# Mutations in a minibinder designed against a Thermaceae methyltransferase

The target was a methylated-DNA/protein-cysteine methyltransferase from Thermaceae, a member of a family that repairs alkylated DNA. Its site comprised an N-terminal strand and loop, a neighbouring helix bearing acidic residues, and a largely nonpolar helix near the C-terminus.

Target sequence: MNRSWAFLETPIGLLRVEASAAGLTRVHLAGAPQDEAEGAGWAHVTRFLDFAERYFAGEPVAYAGALDLSGATPRQAALWRYVQTIPYGRTQSYAQVGRALGLHPRAVGAGMRAVPWLLAVPAHRVIHADGRVGGFAGMEGVKAWLLAFEGVNPASGTC

Starting binder, 79 residues: MSSSSSSSRRYRRLSDEAARAAIRAVARNAIRRGRREGKSEEEIRAEIREYFAFAQSFVDNGQLPYLPVTEEELLALIA

Here is the predicted structure of the unmutated complex.
């Protein structure tokens, strides 16, 4: 099996993690239960599951395992690695991220929507400068929940 | 929608204690924020009910087998 995947039952639903030998390939909310697969990248899957359990236990951890960047542009890789530096319980605006990387805030927003790994890249910590939550690819309830869980107080008007 | 046929399937999961603590933490943070913003107790209760409904939807959708909290437990945090 060229890939591994597993599931974790969490307060935000059934989380699916997939990996190749190179690292995590996707982390997303599953629509329905499925069989797991133990193949290439199983160690990356288990490392993510351990991280996620600590995260939901309230530990201010950051994911330090490998991400499979084989499908990412250099701009995407730089953006996502920068976002990984935003600490638990802290946020940055799209404009702040853009200034750090020489990107327009709209390009930052597009890059956040393109993140393949929920939690491992904390895209939920990128919000509007006025404190509004912003979009999350149709999962704005998940973004709001994660921010509330981390003790962040976003402004009214979640999008 | 036909019924899912896989009984006994088990995924890795948070302990009930950890999952309960996480959901309660969200509720406590919502209460703290609501009080800081001058929301009424009834507005805060409505928000807690929304957080509970969000979590419950995953049980209703078959993604999770159950929740280790009740709505009453979360509302009691307002006290």
């Amino acid at each position: 099996m060229n890939r591994s995947w597993a599931f974790l039952e969490t307060p935000i639903g059934l989380l699916r993690v997939e990996a190749s030998a190179a690292g995590l390939t996707r982390v997303h909310l599953a629509g329905a239960p499925q069989d797991e697969a133990e193949g290439a990248g199983w160690a990356h899957v288990t490392r993510f599951l351990d991280f996620a359990e600590r995260y939901f236990a309230g530990e201010p951890v950051a994911y330090a395992g490998a991400l499979d960047l084989s499908g990412a542009t250099p701009r995407q890789a730089a953006l996502w690695r920068y976002v990984q530096t935003i600490p638990y319980g802290r946020t940055q605006s799209y404009a702040q991220v853009g200034r750090a990387l020489g990107l327009h805030p709209r390009a930052v927003g597009a890059g956040m929507r393109a993140v393949p790994w929920l939690l491992a890249v904390p895209a939920h910590r990128v919000i509007h400068a006025d404190g509004r939550v912003g979009g999350f690819a149709g999962m704005e309830g998940v973004k709001a929940w994660l921010l509330a869980f981390e003790g962040v107080n976003p402004a009214s008007g979640t999008c | 929608m036909s019924s899912s046929s896989s009984s006994s399937r088990r995924y890795r999961r948070l302990s009930d204690e950890a999952a309960r603590a996480a959901i309660r933490a969200v509720a406590r943070n919502a209460i703290r924020r609501g009080r800081r913003e001058g929301k009424s107790e009834e507005e805060i209760r409505a928000e807690i009910r929304e957080y509970f409904a969000f979590a419950q939807s995953f049980v209703d959708n078959g993604q999770l087998p159950y929740l280790p909290v009740t709505e009453e437990e979360l509302l009691a945090l307002i006290a």

All structures and effects described here were computed, and binding was never measured. Each variant was compared with the reference, meaning the best design up to that point.

## 1. Q63Y

Binder Q63, in a loop, touched target L14 and hydrogen-bonded to its backbone. Q63Y was predicted to destabilize the complex. The tyrosine instead met target G31 and A32, bonding to the G31 backbone, which suggested that the ring fitted poorly where glutamine had sat.

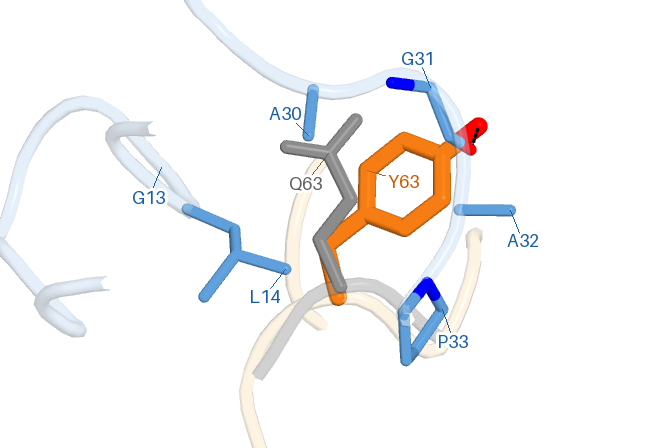
Q63Y near target L14, G31 and A32, with the old side chain in gray, the new one in orange and target residues in blue. In every panel, a dashed line is a polar contact in that particular model; the text counts only contacts that most of the models share.

## 2. L14I and V26A

Binder L14 lay against target P11, E53 and F56, and V26, in helix 1, against target W145, A148 and F149. With both mutated, the modelled interface deteriorated. I14 exchanged target P11 for L8 and T10 and formed a backbone hydrogen bond with E9, while A26 kept the same neighbours. Either altered branching or the smaller alanine could have loosened the fit.

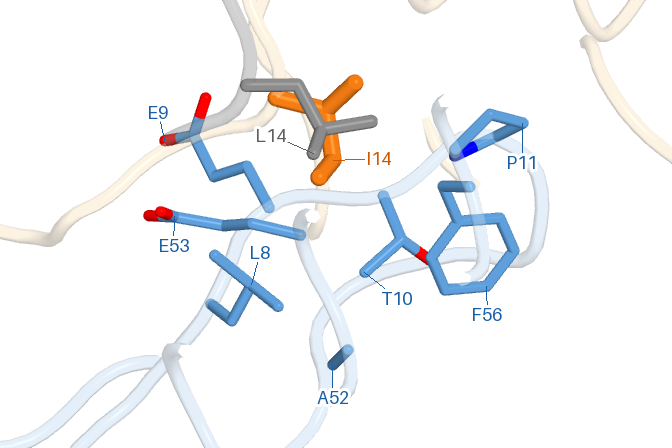
L14I among target L8, T10, P11, E53 and F56.

## 3. F54E

Binder F54, in helix 2, rested on target I12, G141, V142 and W145. Glutamate here was predicted to destabilize the complex severely, and no reliable binding mode emerged. Burying a carboxylate against this nonpolar patch would probably cost hydration without offering a compensating partner.

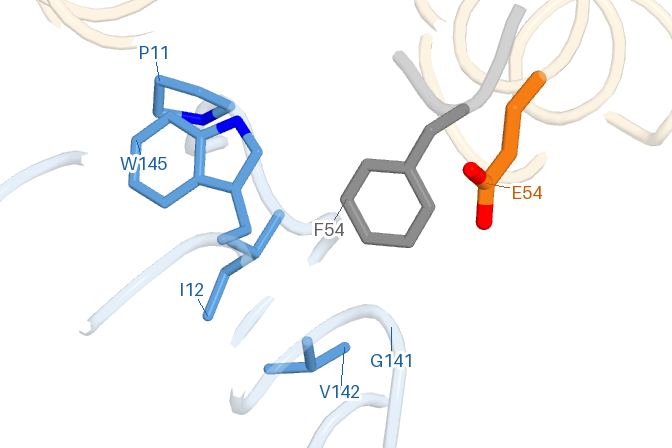
F54E beside target I12, G141, V142 and W145.

## 4. Y11M

Binder Y11, in the N-terminal loop, contacted target F7, L14, P33 and E36 and hydrogen-bonded to the Q34 backbone. Y11M left predicted stability essentially unchanged, so the reference stood. Methionine touched target F7, E9 and P33, apparently covering enough surface to make the ring and its hydrogen bond dispensable.

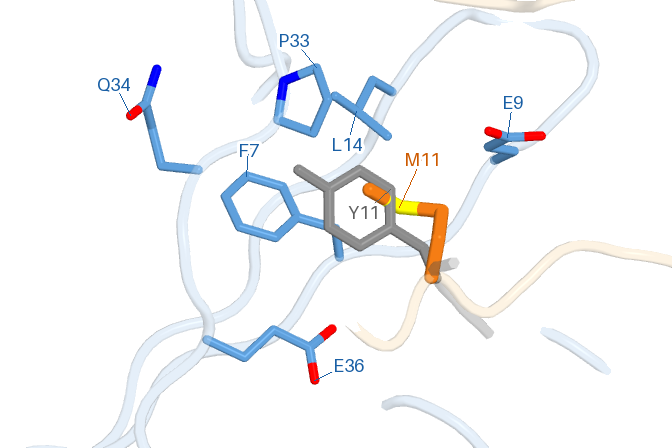
Y11M with target F7, E9, P33 and Q34.

## 5. I23L

Binder I23, in helix 1, touched target P11. Replacing it with leucine made little difference to the modelled interface and was not retained. L23 kept that contact and also reached target W145; the two isomers seemed to serve equally well.

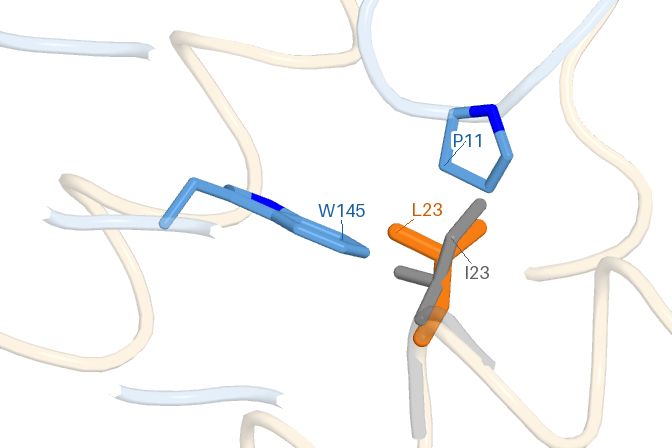
I23L next to target P11 and W145.

## 6. A22V and I23A

Binder A22 sat against target F149, and its neighbour I23 against target P11. The double mutation was predicted to destabilize the complex greatly. V22 spread onto target P11, F56 and W145, whereas A23 made no lasting contact and binder V26 lost target A148. Crowding at 22, a cavity at 23, or both may have been responsible.

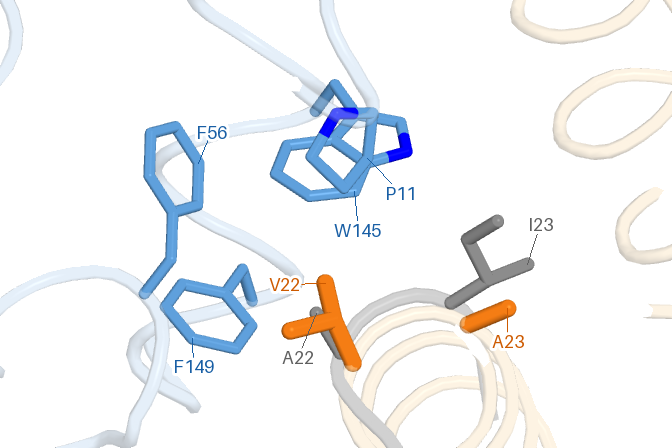
A22V and I23A with target P11, F56, W145 and F149.

## 7. F54L

Leucine replaced binder F54, which had covered target I12, G141, V142 and W145. The modelled interface improved, and this variant became the reference. L54 kept all these partners except I12, and binder Y51 gained target A144, although binder V26 lost target A148 and binder Q63 lost its hydrogen bond. A smaller hydrophobic residue may have let helix 2 settle more comfortably against the target helix.

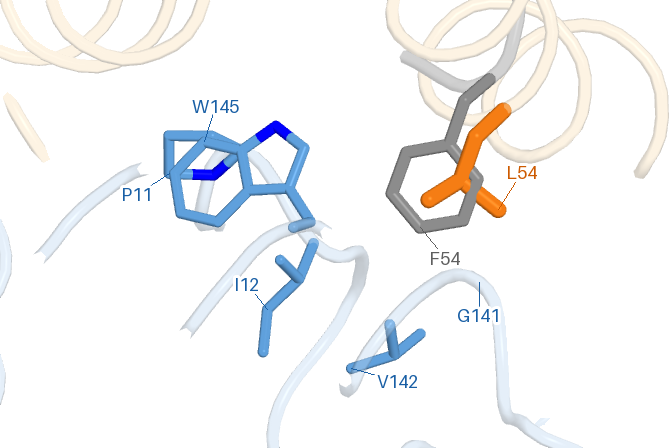
F54L facing target I12, G141, V142 and W145.

## 8. N29D and R33Y

In helix 1, binder N29 hydrogen-bonded to the backbone of target A148 and F149 and touched G151, while binder R33 lay on target N153. A large predicted destabilization followed the paired mutation. D29 touched target A148 and G151 without those bonds, Y33 stayed on N153, and binder L54 lost target W145. Aspartate cannot donate hydrogen bonds to the carbonyls at a helix end, a plausible cause, though R33Y may have contributed.

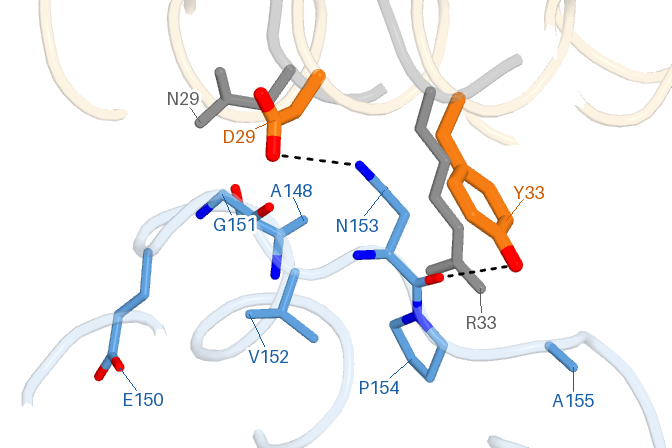
N29D and R33Y near target A148, G151 and N153.

## 9. Y11D and R12P

Binder Y11 covered target F7, L14, P33 and E36. Binder R12 formed salt bridges with target D50 and E53, touched L8 and L49, and paired its backbone with E9. Mutating both made the modelled interface deteriorate sharply, leaving no credible placement of the binder. Proline lacks both the positive charge and the backbone NH of arginine, and aspartate added negative charge near an acidic surface; either could have been damaging.

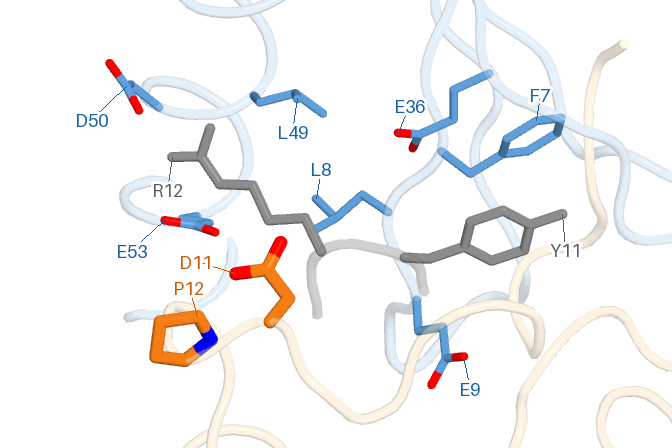
Y11D and R12P, laid onto the reference pose, with target F7, E9, E36, D50 and E53.

## 10. S6R

Binder S6, near the N-terminus, had no persistent contact with the target. S6R was predicted to be neutral and was not adopted. The arginine also found no partner, so its charge was presumably too remote to matter.

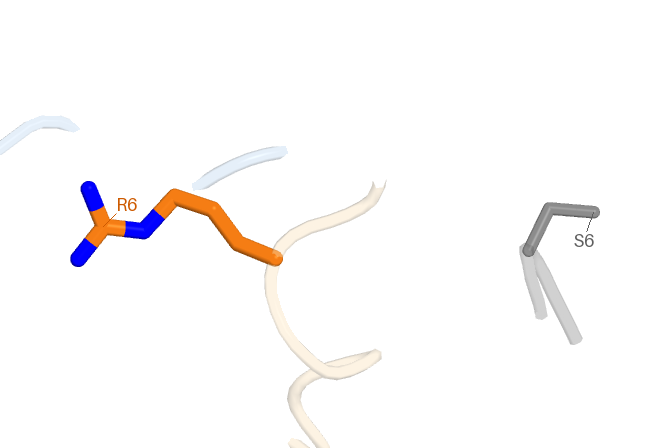
S6R, with the old binder laid onto the new pose and no target residue near enough to draw.

## 11. I23P and F58A

Binder I23 contacted target P11, and F58, in helix 2, contacted target I12 and G13. Together, the mutations were predicted to destabilize the complex drastically, and the binder could not be placed with confidence. Proline may have disrupted helix 1, while alanine removed a large surface facing the target loop. Their effects could not be separated.

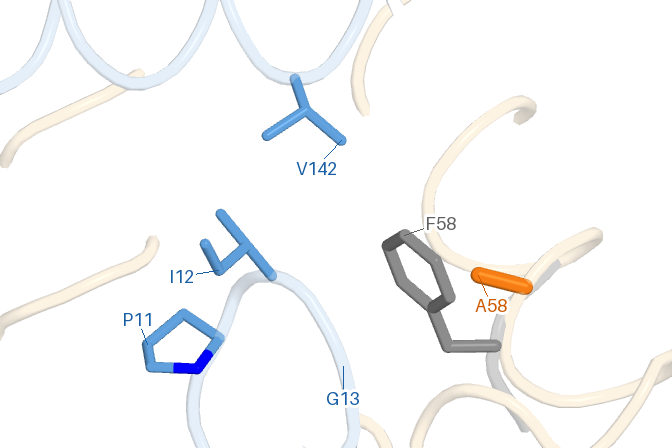
F58A, laid onto the reference pose, beside target P11, I12, G13 and V142.

## 12. Y11H and Y51H

Binder Y11 lay on target F7, L14, P33 and E36, and Y51, in helix 2, on target A144, W145 and A148. With histidine at both positions, the modelled interface held roughly steady, and the reference was kept. H11 touched target F7 and P33 and hydrogen-bonded to E9, but H51 only grazed A148. New backbone hydrogen bonds, from binder R12 to target F7 and binder L14 to target E9, may have offset the lost packing.

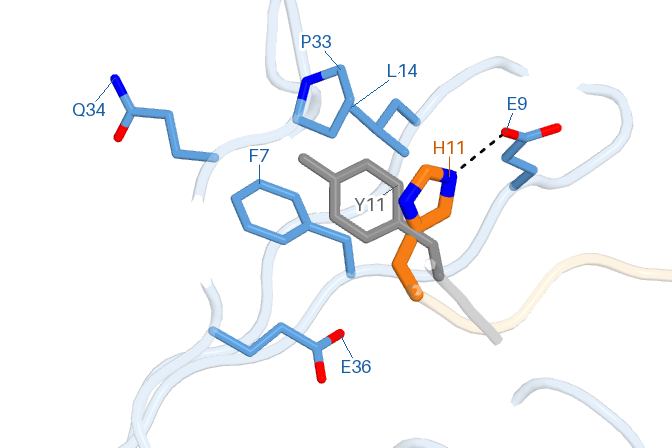
Y11H among target F7, E9, P33 and E36.

## 13. A55P

Binder A55, in helix 2, made only marginal contact with target P11. A55P had no appreciable effect on predicted stability and was not carried forward. Proline packed against target P11, and binder L14 gained a backbone bond to target E9, but binder L54 lost target G141 and binder L64 lost target G13. Gains and losses appeared to cancel.

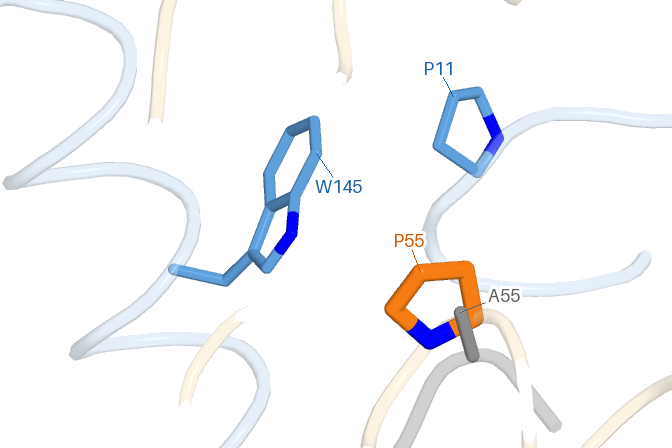
A55P near target P11 and W145.

## 14. V26F and L64N

Binder V26 rested on target W145 and F149, and L64, in the loop after helix 2, on target E9 and G13. The modelled interface deteriorated markedly in this variant. F26 touched only target A148, and N64 moved to target P11, bonding to its backbone. Binder I23 lost target P11, and binder Y51 lost target A144. The ring may have been too bulky for valine's niche, or asparagine too polar for leucine's.

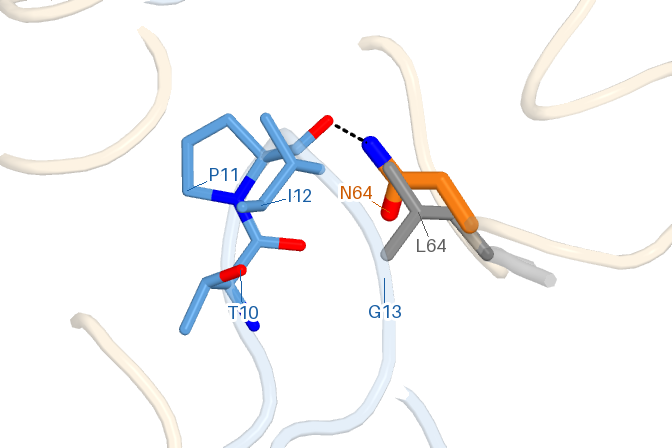
L64N with target T10, P11, I12 and G13, the old binder laid onto the new pose.

## 15. A22S

Binder A22, which touched target F149, was changed to serine. This was predicted to destabilize the complex. S22 kept target F149, added P11 and hydrogen-bonded to the F56 backbone, while binder Y51 lost target A144 and binder R36 lost a bond to target N153. The new bond perhaps failed to repay the cost of placing a hydroxyl among nonpolar groups.

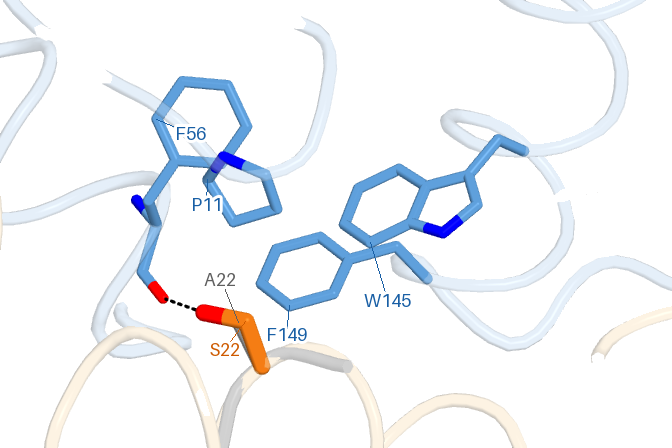
A22S beside target P11, F56 and F149.

## 16. L64F

Binder L64 lay along target E9 and G13. On its replacement by phenylalanine, the modelled interface deteriorated substantially. F64 shifted to target T10 and P11, and binder P65 lost target E9. Asparagine had also moved to P11, suggesting that leucine's shape, beyond its hydrophobicity, kept this binder loop seated.

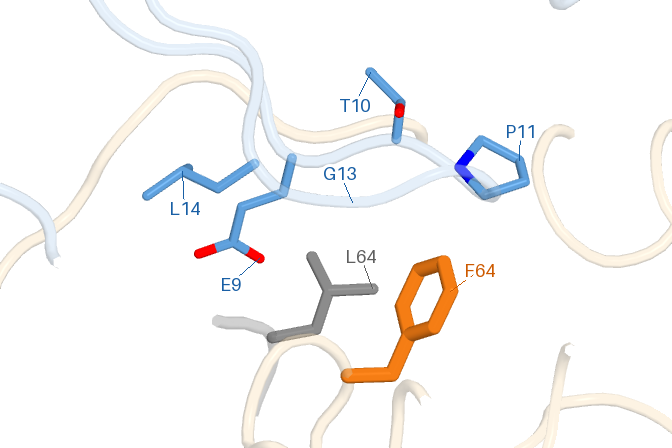
L64F along target E9, T10, P11 and G13.

## 17. Y11R and L54F

Binder Y11 touched target F7, L14, P33 and E36, and binder L54 touched target G141, V142 and W145. The combination was predicted to destabilize the complex. R11 had no stable partner, and binder R12 traded its salt bridges with target D50 and E53 for one with E36. F54 regained target I12, but binder Y51 lost target A144. Since leucine had already outperformed phenylalanine, the reversion probably explained at least part of the decline.

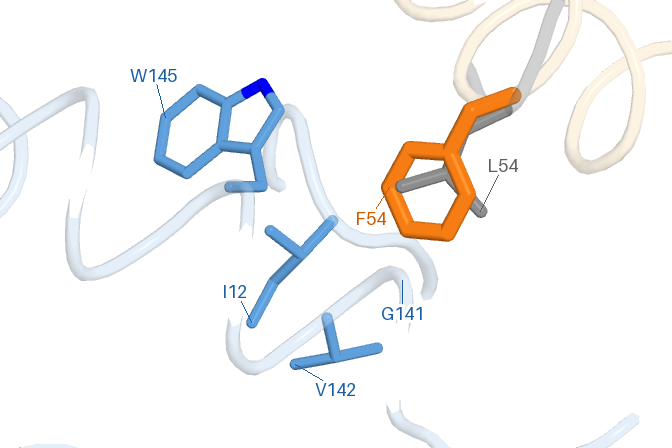
L54F against target I12, G141, V142 and W145.

## 18. A25K and L54V

Binder A25, in helix 1, scarcely reached target F149, while binder L54 lay on target G141, V142 and W145. With both mutations the modelled interface improved, making this variant the new reference. K25 packed against target F149, and V54 kept leucine's partners. Binder F58 gained target L29 and V142, and binder L14 formed a backbone bond with target E9. Lysine's aliphatic stem may have covered the aromatic ring while valine made room for F58, but neither mutation was tested alone.

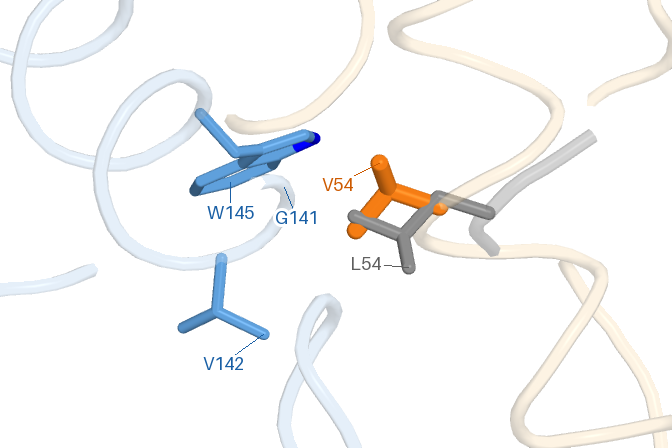
L54V with target G141, V142 and W145.

## 19. Y51M

Binder Y51 spanned target A144, W145 and A148. Methionine in its place was predicted to destabilize the complex strongly. M51 made no lasting contact, binder V54 lost target G141, and hydrogen bonds from binder L14 to target E9 and binder N29 to target F149 disappeared. A ring may help hold this region in place. However, histidine had been tolerated with little contact, alongside Y11H in an earlier reference, so lost packing did not fully explain the result.

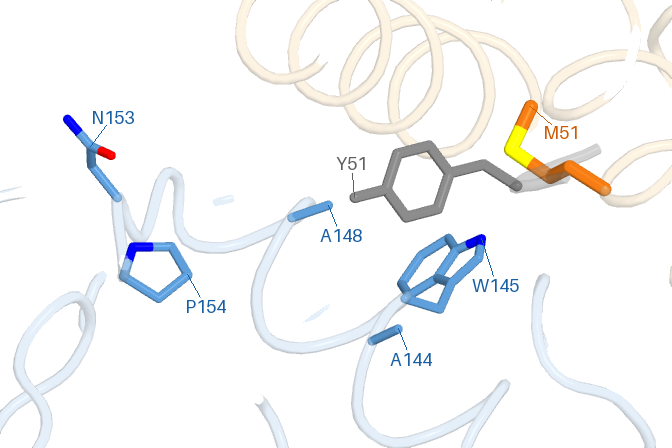
Y51M near target A144, W145 and A148.

## The final design and what the predictions favor

The best design was variant 18, which differed from the start by A25K and F54V, the latter reached through leucine. Its complex was modelled with confidence and predicted to be far more stable than the starting one.

Final sequence: MSSSSSSSRRYRRLSDEAARAAIRKVARNAIRRGRREGKSEEEIRAEIREYFAVAQSFVDNGQLPYLPVTEEELLALIA

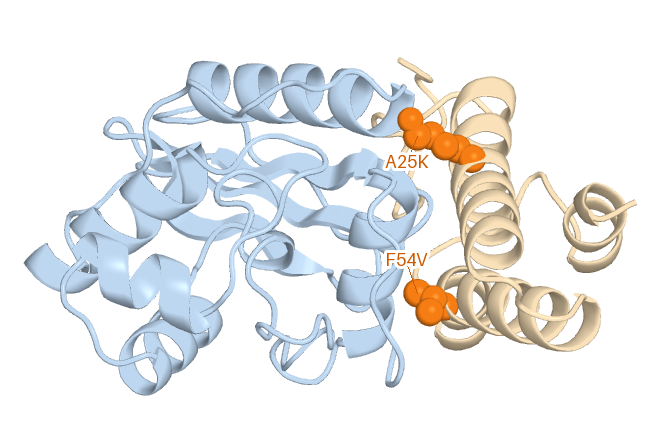
The final complex, with the target in pale blue, the binder in pale orange and side chains that differ from the start as orange spheres.

Against target G141, V142 and W145, the predictions favored an aliphatic residue smaller than phenylalanine at binder position 54, supported by Y51 and F58. Toward target F149, they favored a small nonpolar residue at binder 22, with valine at 26 and possibly lysine at 25. The target's P11–G13 loop was best served by isoleucine or leucine at binder 23 and leucine at 64, with glutamine preferred to tyrosine at 63.

The best models also kept binder R12 against target D50 and E53, backbone pairing from binder 12 and 14 to target E9, and a hydrogen-bond donor at binder 29 for the end of the target helix. Evidence for these, and for binder 26 and 58, came only from paired mutations. Binder positions 6, 11 and 55 tolerated some substitutions, although both variants with a charge at 11 fared worse.

The clearest changes to avoid were a carboxylate at binder 54, phenylalanine at 64, methionine at 51 and serine at 22, with proline at 12 or 23 also suspect. Overall, the predictions favored closely fitted nonpolar side chains flanked by matched polar partners, and extra contacts alone did not ensure improvement.